The target is the bacterial flagellar protein FliJ: MEKYSGELILSFRFETILRLNKRKEDLLQKDMGKINVHHQRQQDRQQFMRDATEASKDELNKKKRADISVETMILCDNFTRGVKIQVEKQDEIISEINTKLEAKREEVVEAMRKRRTMEILKERDMLRQKKVREAKETAILDEVASNLWVRKF

The starting minibinder is: ELDELLPKATADQLEAFRIFFKAAKKAFEDYVDDDDDDDDDDDDDDERASDFDFLMDFMIPVFSGNGVSPSAIEAFFSA

A model of the two together, with the target as the first chain:
């Protein structure tokens, strides 16, 4: 009986390629995760800018008009418009990060496809080897049974 | 306190700054308290992306054209 140890299965050349593809996929997913964290952080910063503007407007609304000069209201409006410019700059940063994220996502998808293709090839080869082994075992059992039959006669 | 940081500001400027700086400081403190990504705060990489540095980069352009020095902004938010 041939011993089908892990050496025959693990000598499958696609196993080395599969490990390399899996490592590349993992590294790309880590890179994408870092970009996602950075993307979320920039969105949170932008939301802070909006929250600061809304809080400022709420403080202004709590004051009576007679207690606030026109010059003070104009200055507060100038600050709000200045914040709007900073929010627009943040939009540009977020857009650039999103472009990098989309590009990295495509790399991850390609790496996943390569890894999955090797997994399918490995599964098919293992099934083929199993069928070959079972056919050899059946042929040996048939030969043994035939030899026993001849000896009885 | 803001008066001391901005000795050349007019009364109207001081009032506008009080309204906006107070609101922005409160919003920033709330934003920092909600940040759950502080497990790497001792890492040198966090120095580039500290929330305080971002706050200064955001606030200085909004106020520098109105006679507020960057150091006055920094002093107000550091207190």
């Amino acid at each position: 009986m041939e011993k089908y140890s892990g050496e025959l299965i693990l000598s499958f050349r696609f196993e080395t390629i599969l490990r390399l593809n899996k490592r590349k996929e993992d590294l790309l997913q880590k890179d994408m995760g870092k970009i996602n964290v950075h993307h979320q952080r920039q969105q949170d910063r932008q939301q802070f800018m909006r929250d600061a503007t809304e809080a400022s407007k709420d403080e202004l609304n709590k004051k009576k008009r007679a207690d606030i000069s026109v010059e003070t209201m104009i200055l507060c409006d100038n600050f709000t418009r200045g914040v709007k410019i900073q929010v627009e700059k943040q939009d540009e940063i977020i857009s650039e990060i999103n472009t990098k994220l989309e590009a990295k996502r495509e790399e991850v998808v390609e790496a996943m496809r390569k890894r999955r293709t090797m997994e399918i090839l490995k599964e098919r080869d293992m099934l083929r080897q199993k069928k070959v082994r079972e056919a050899k075992e059946t042929a040996i059992l048939d030969e043994v049974a035939s030899n026993l039959w001849v000896r009885k006669f | 306190e803001l008066d001391e940081l901005l000795p050349k500001a007019t009364a109207d400027q001081l009032e506008a700054f009080r309204i906006f700086f107070k609101a922005a400081k409160k919003a920033f403190e709330d934003y920092v308290d909600d940040d759950d990504d502080d497990d790497d705060d001792d890492d040198d990489d966090d120095e580039r992306a500290s929330d305080f540095d971002f706050l200064m980069d955001f606030m200085i352009p909004v106020f520098s054209g109105n006679g507020v020095s960057p150091s006055a902004i920094e002093a107000f938010f550091s207190a």

All structures and binding changes here are computed by a model that predicts and rates each variant's interface; none is measured.

## Step 1: Val62

Changing valine 62 to serine, in the binder's second helix, is predicted to be harmful. Valine rests against the target's Phe79, Gly82 and Val83, while serine holds no lasting contact. A small polar side chain probably leaves this hydrophobic patch poorly covered, so the starting design stays.

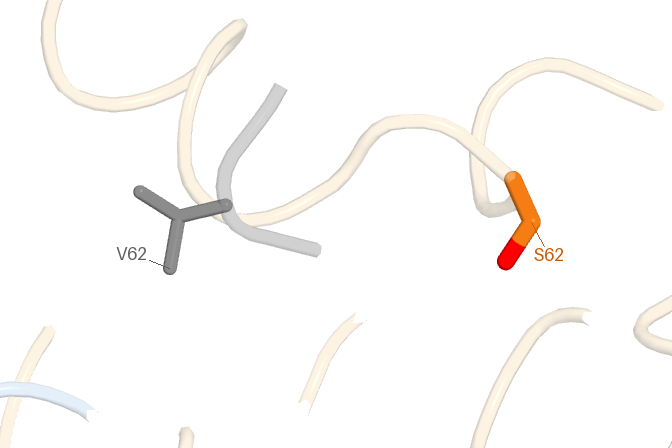
Valine 62 to serine, with the old binder overlaid on the new pose and no target residue near enough to draw; close-ups show old side chains gray, new ones orange and target residues blue. These views use one predicted model apiece and draw its polar contacts as dashes; the text goes by what most predictions agree on, which may be fewer bonds.

## Step 2: Asp12 and Ala23

With aspartate 12 to asparagine and alanine 23 to threonine, both in the first helix, the binder is predicted to bind much more weakly. Asn12 keeps hydrogen bonds to the target's Ser69 and Thr72, and replaces a like-charge encounter with Glu71 by a hydrogen bond. Thr23 still touches the target's Ala55 and now hydrogen-bonds to Ser56. These reasonable-looking contacts don't explain the drop.

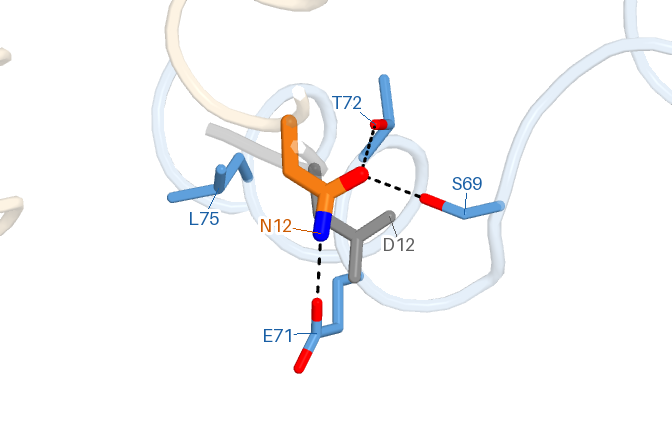
Aspartate 12 to asparagine, with the target's Ser69, Glu71, Thr72 and Leu75.

## Step 3: Asp12 and Ile19

Aspartate 12 to leucine, together with isoleucine 19 to glutamate, has a strongly negative predicted effect. The model cannot place this binder reliably. Leucine cannot make the aspartate's side-chain hydrogen bonds, and glutamate brings a charge where isoleucine lay against the target's Leu60, Lys63 and Cys76. Either could be responsible.

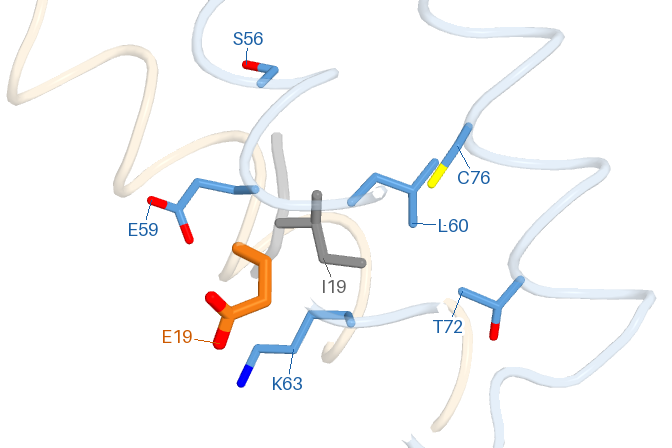
Isoleucine 19 to glutamate, with the target's Ser56, Glu59, Leu60, Lys63, Thr72 and Cys76.

## Step 4: Ala27

Alanine 27 to leucine is predicted to be very harmful, leaving the binding pose uncertain. The alanine, in the first helix, sits against the target's Phe48 and Ala52. A methyl group lets helices approach closely, and there may be too little room for a larger side chain.

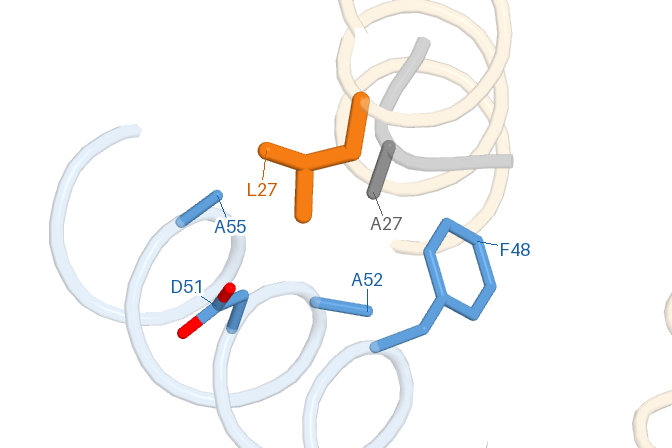
Alanine 27 to leucine, with the target's Phe48, Asp51, Ala52 and Ala55.

## Step 5: Phe63

After phenylalanine 63 to tryptophan, in the second helix, the binder is predicted to bind more weakly. Both rings meet the target's Phe79, so the larger one finds no new partner. Elsewhere, the binder's Gln13 loses the target's Leu75, and its Phe20 trades Val83 for Cys76. The added bulk may disturb the fit in this design.

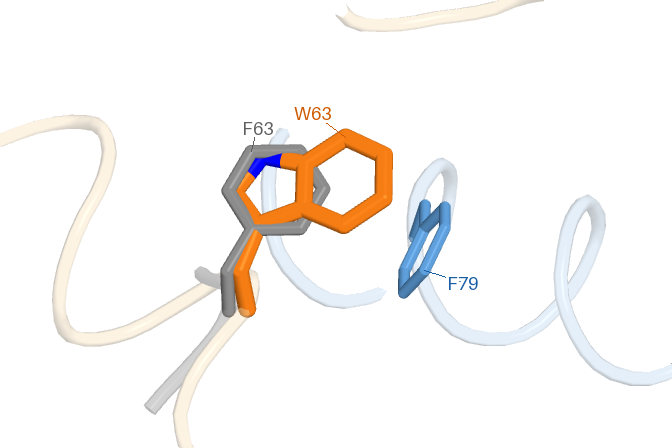
Phenylalanine 63 to tryptophan, with the target's Phe79.

## Step 6: Phe54

The predicted effect of phenylalanine 54 to arginine is strongly negative, and no dependable pose emerges. This second-helix ring lies against the target's Arg45, Phe48 and Met49. Arginine would give up aromatic packing and bring a positive charge close to that Arg45, both plausible costs.

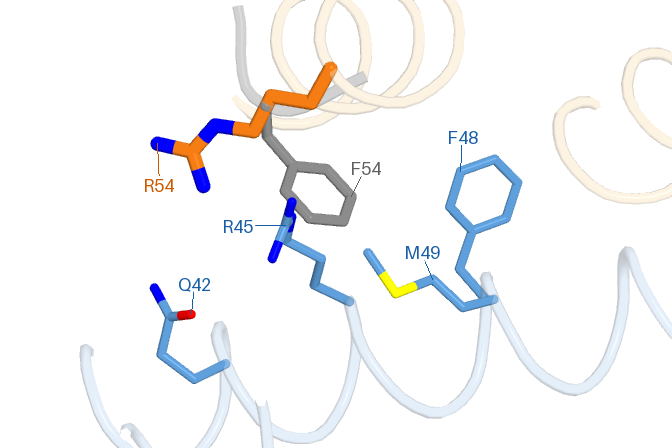
Phenylalanine 54 to arginine, with the target's Gln42, Arg45, Phe48 and Met49.

## Step 7: Gln13 and Tyr31

Combining glutamine 13 to glutamate with tyrosine 31 to proline is predicted to be very harmful. The model is unsure where the binder sits. Originally, Gln13 touches the target's Leu75, and Tyr31 covers its Asp44, Arg45 and Phe48. Proline removes a broad ring and tends to disrupt helices, making it the likelier culprit, though the paired change cannot establish that.

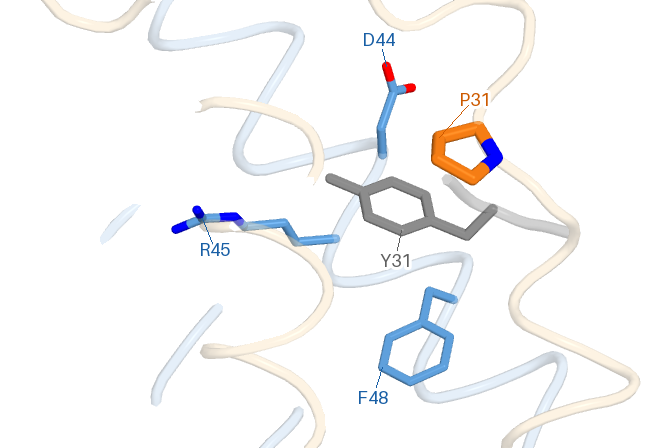
Tyrosine 31 to proline, overlaid on the earlier design's pose, with the target's Asp44, Arg45 and Phe48.

## Step 8: Asn66

With asparagine 66 to aspartate, the binder is predicted to bind far more weakly and has no reliable placement. The asparagine, in the loop after the second helix, leans on the target's Phe79. Aspartate has almost the same shape, which suggests that a negative charge is unwelcome beside this nonpolar ring.

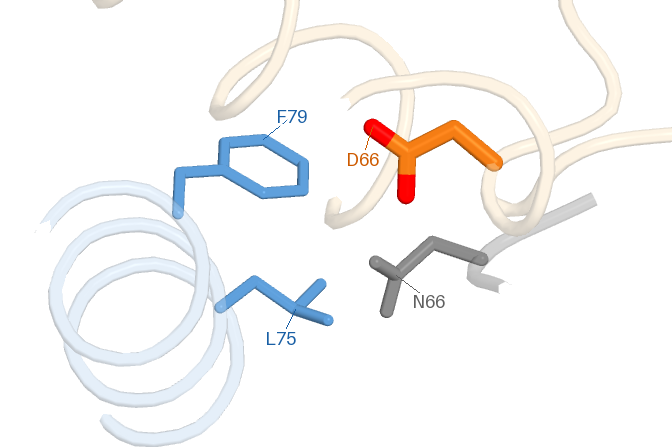
Asparagine 66 to aspartate, with the target's Leu75 and Phe79.

## Step 9: Phe58

Phenylalanine 58 to leucine is predicted to be harmful. From the second helix, the ring spans the target's Phe48, Met49, Val83 and Gln86, whereas leucine reaches only Met49 and Gln86. Being hydrophobic is apparently not enough here: the side chain also needs breadth.

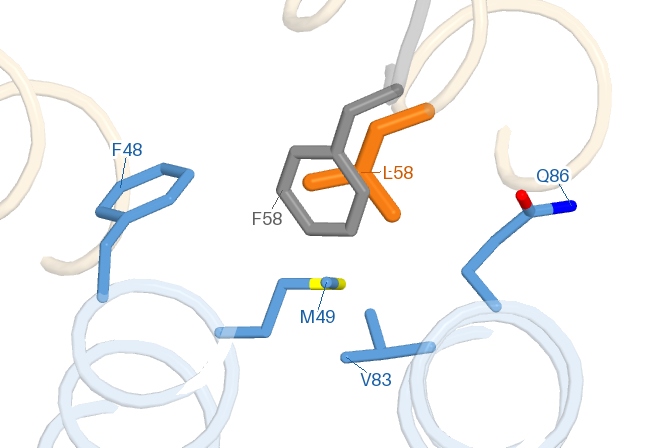
Phenylalanine 58 to leucine, with the target's Phe48, Met49, Val83 and Gln86.

## Step 10: Leu55 and Pro61

Leucine 55 to phenylalanine, together with proline 61 to asparagine, is predicted to be helpful. Phe55 keeps leucine's contact with the target's Phe48, now between aromatic rings. Asn61 touches the target's Gln86, as proline did, and adds a hydrogen bond to it. Removing proline may also steady the second helix. Farther off, the binder's Lys22 gains a salt bridge to the target's Glu59.

Neither substitution can be credited alone. Both are carried forward in what is now the best design so far.

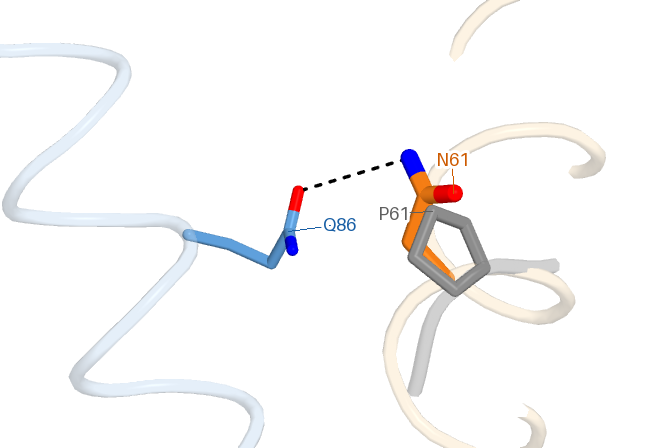
Proline 61 to asparagine, with the target's Gln86.

## Step 11: Glu47 and Val62

Glutamate 47 to aspartate and valine 62 to isoleucine are together predicted to be harmless, with no clear gain. Asp47, in the second helix, preserves the salt bridge to the target's Arg41 and adds a backbone hydrogen bond. Ile62 keeps the target's Phe79 and Val83 and regains Gly82, which valine lost in the previous step. Each retains its predecessor's chemistry, which may explain the tolerance. Neither is kept.

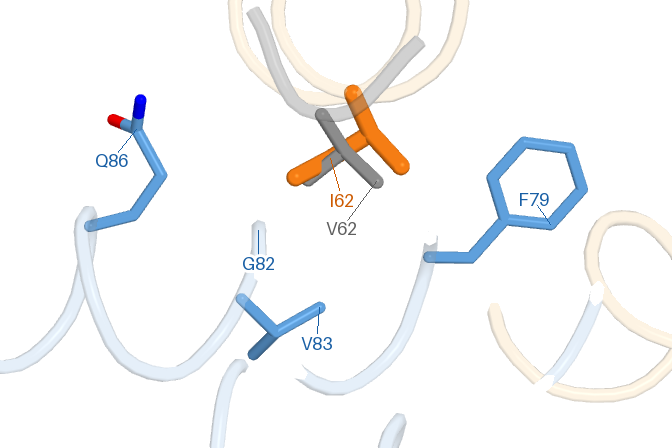
Valine 62 to isoleucine, with the target's Phe79, Gly82, Val83 and Gln86.

## Step 12: Gln13 and Ala16

A binder with glutamine 13 to lysine and alanine 16 to methionine is predicted to bind more weakly than the best design so far. Lys13 lies against the target's Leu75, which glutamine now only grazes. Met16 keeps Leu75 but exchanges the target's Phe79 for Thr72, and the binder's Asp12 loses its hydrogen bond to that threonine. The longer side chains may displace this end of the first helix.

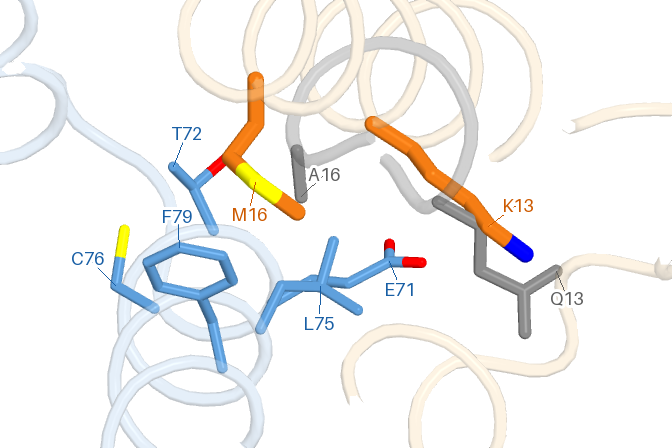
Alanine 16 to methionine and glutamine 13 to lysine, with the target's Glu71, Thr72, Leu75, Cys76 and Phe79.

## Step 13: Lys22 and Ala27

For lysine 22 to histidine with alanine 27 to isoleucine, the predicted effect is negative. His22 gives up the salt bridge to the target's Glu59 and finds no stable replacement. Ile27 keeps the target's Phe48 and Asp51 but shifts from Ala52 to Ala55. Crowding at position 27 would fit the earlier leucine result, although the histidine may contribute.

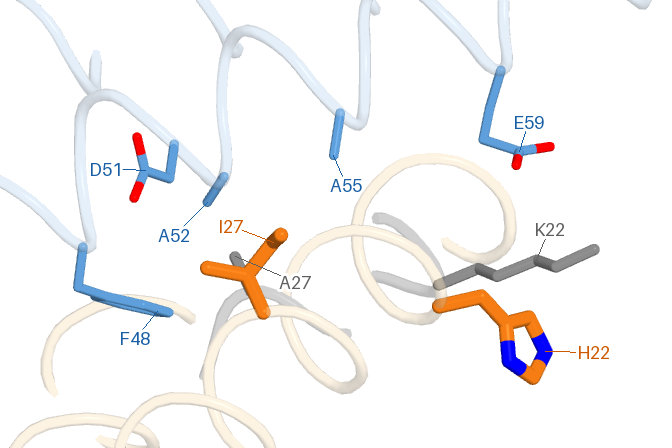
Alanine 27 to isoleucine and lysine 22 to histidine, with the target's Phe48, Asp51, Ala52, Ala55 and Glu59.

## Step 14: Asp12 and Asp51

Aspartate 12 to leucine, paired with aspartate 51 to asparagine, is predicted to be very harmful. Leu12 still touches the target's Glu71 but loses the hydrogen bonds to Ser69 and Thr72. In the second helix, Asn51 offers only a hydrogen bond to the target's Arg45, where aspartate formed salt bridges with Arg41 and Arg45. Polar anchors weaken at both ends of the interface, and their shares of the cost cannot be separated.

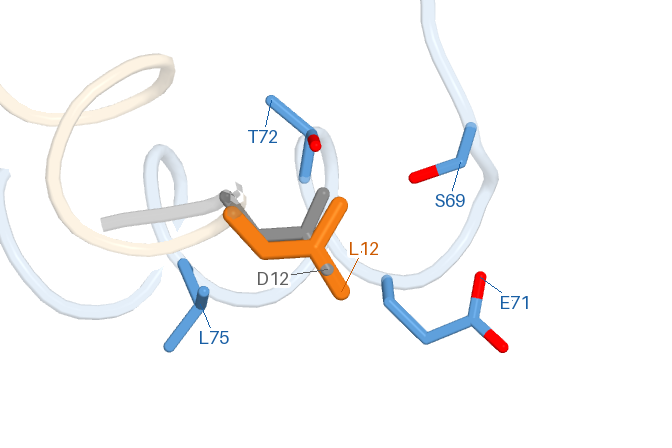
Aspartate 12 to leucine, with the target's Ser69, Glu71, Thr72 and Leu75.

## Step 15: Lys22

Lysine 22 to valine is predicted to be neutral and is not carried forward. Valine only brushes the target's Glu59, so the salt bridge evidently adds little, perhaps because water competes for it. This points toward isoleucine as the problem in step 13, without clearing histidine.

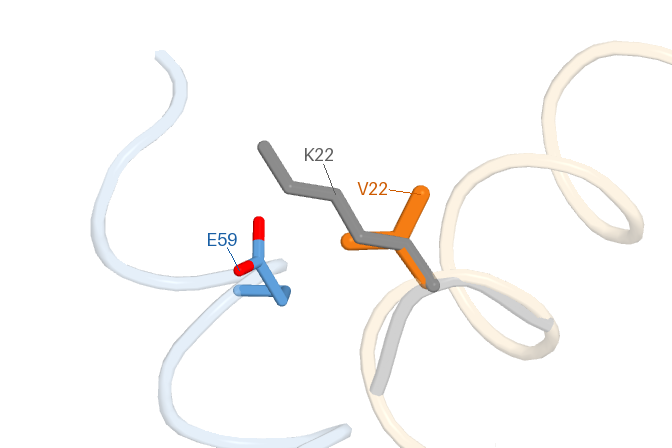
Lysine 22 to valine, with the target's Glu59.

## Step 16: Phe55

With phenylalanine 55 to tryptophan, predicted binding is about the same. Either ring rests on the target's Phe48, and no other contacts change. The position seems to have room for a larger aromatic without rewarding it, and phenylalanine stays.

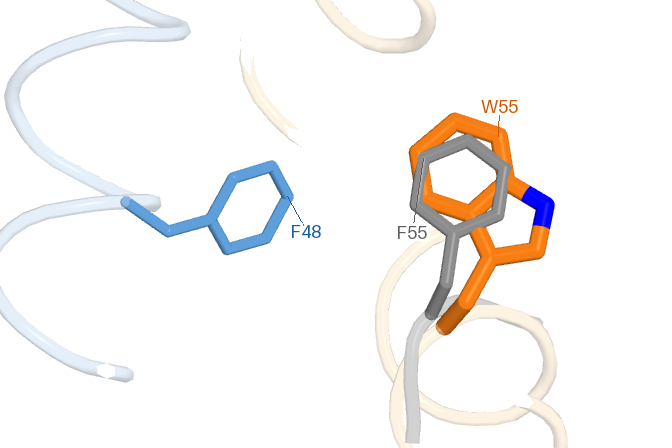
Phenylalanine 55 to tryptophan, with the target's Phe48.

## Step 17: Phe17

After phenylalanine 17 to isoleucine, in the first helix, the binder is predicted to bind more tightly. In the best design so far, the ring makes only glancing contact with the target's Phe79. Isoleucine settles against it, and the binder's Asn66 gains a backbone hydrogen bond to the target's Asn78. The more compact side chain probably fits this spot better.

The gain comes even though the binder's Glu15 loses a salt bridge to the target's Lys63, and its Asn61 loses the hydrogen bond to Gln86. Ile17 is carried forward.

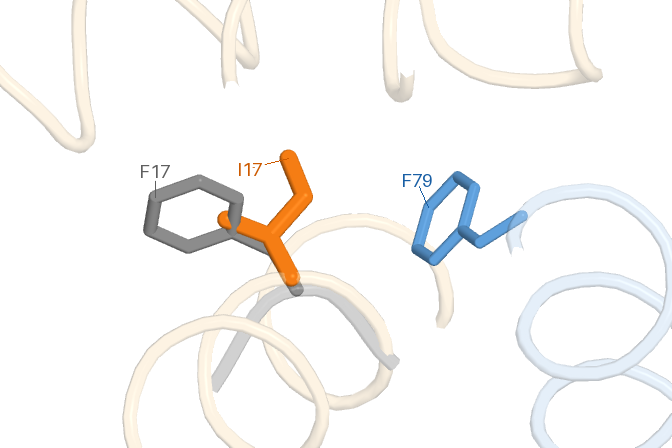
Phenylalanine 17 to isoleucine, with the target's Phe79.

## Step 18: Phe63

On this updated design, phenylalanine 63 to tryptophan is predicted to be harmless, though no improvement. Tryptophan keeps the contact with the target's Phe79 while the binder's Ile17 loses it, and the Glu15 salt bridge returns. The contrast with step 5 suggests that the cost of a larger ring depends on its surroundings. Phe63 stays.

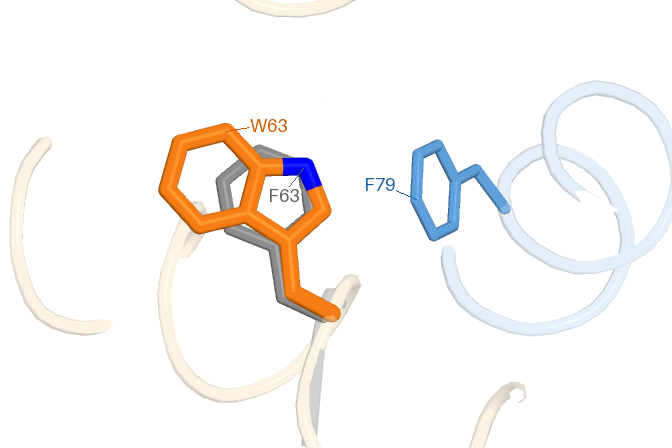
Phenylalanine 63 to tryptophan, with the target's Phe79.

## Step 19: Ala24

The predicted effect of alanine 24 to histidine is negative, so it is dropped. Alanine only skims the target's Phe48 and Ala52, while histidine presses on Ala52 and hydrogen-bonds to Ser56. Along the same helix, however, the binder's Ile19 loses the target's Glu59 and Cys76, and its Lys22 loses packing against Glu59. The ring may wedge the helices apart.

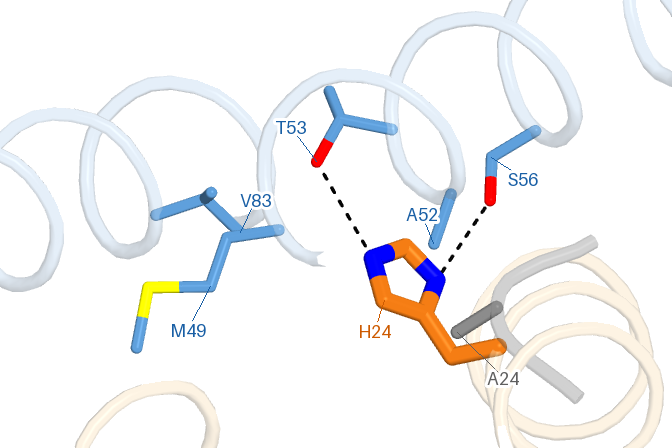
Alanine 24 to histidine, with the target's Met49, Ala52, Thr53, Ser56 and Val83.

## The final design

The best design overall comes from step 17 and carries phenylalanine 17 to isoleucine, leucine 55 to phenylalanine and proline 61 to asparagine. It is predicted to bind far more tightly than the starting design, with a confidently modelled interface.

Its sequence is: ELDELLPKATADQLEAIRIFFKAAKKAFEDYVDDDDDDDDDDDDDDERASDFDFFMDFMINVFSGNGVSPSAIEAFFSA

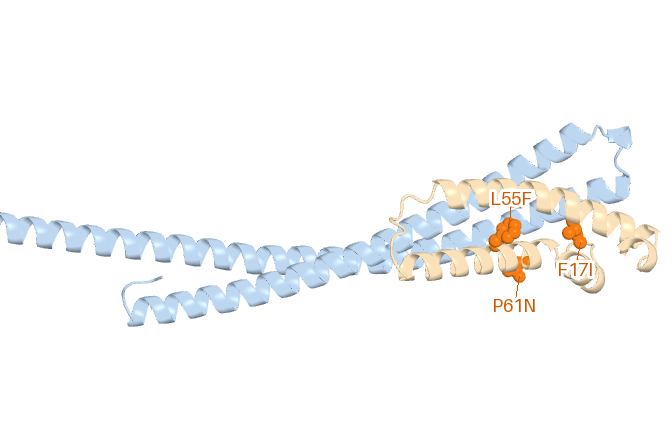
The whole final complex, with the target pale blue, the binder pale orange and side chains that differ from the start as orange spheres.

## What FliJ wants from a binder

The predictions favor well-fitted hydrophobic cover around the target's Phe48 and Phe79. Near Phe48, that means broad rings at binder positions 54 and 58, supported by Tyr31 and an aromatic at 55. Around Phe79, they favor isoleucine at 17, valine or isoleucine at 62, phenylalanine at 63 and uncharged asparagine at 66. The binder's Ile19 and Phe20 continue this surface, and Asn61 meets the target's Gln86.

Along the first helix, small residues look best: alanine at 24 and 27, and possibly at 16 and 23. At the ends, the favored designs keep binder Asp12 by the target's Ser69, and acidic residues at binder positions 47 and 51 facing its Arg41 and Arg45, although these were only changed in pairs. The binder's Lys22 salt bridge looks dispensable.

The predictions argue against new charges or small polar residues on the hydrophobic patches, bulk where the helices meet closely, and probably proline within a helix. An extra hydrogen bond seems a poor trade if it disturbs the packing around it.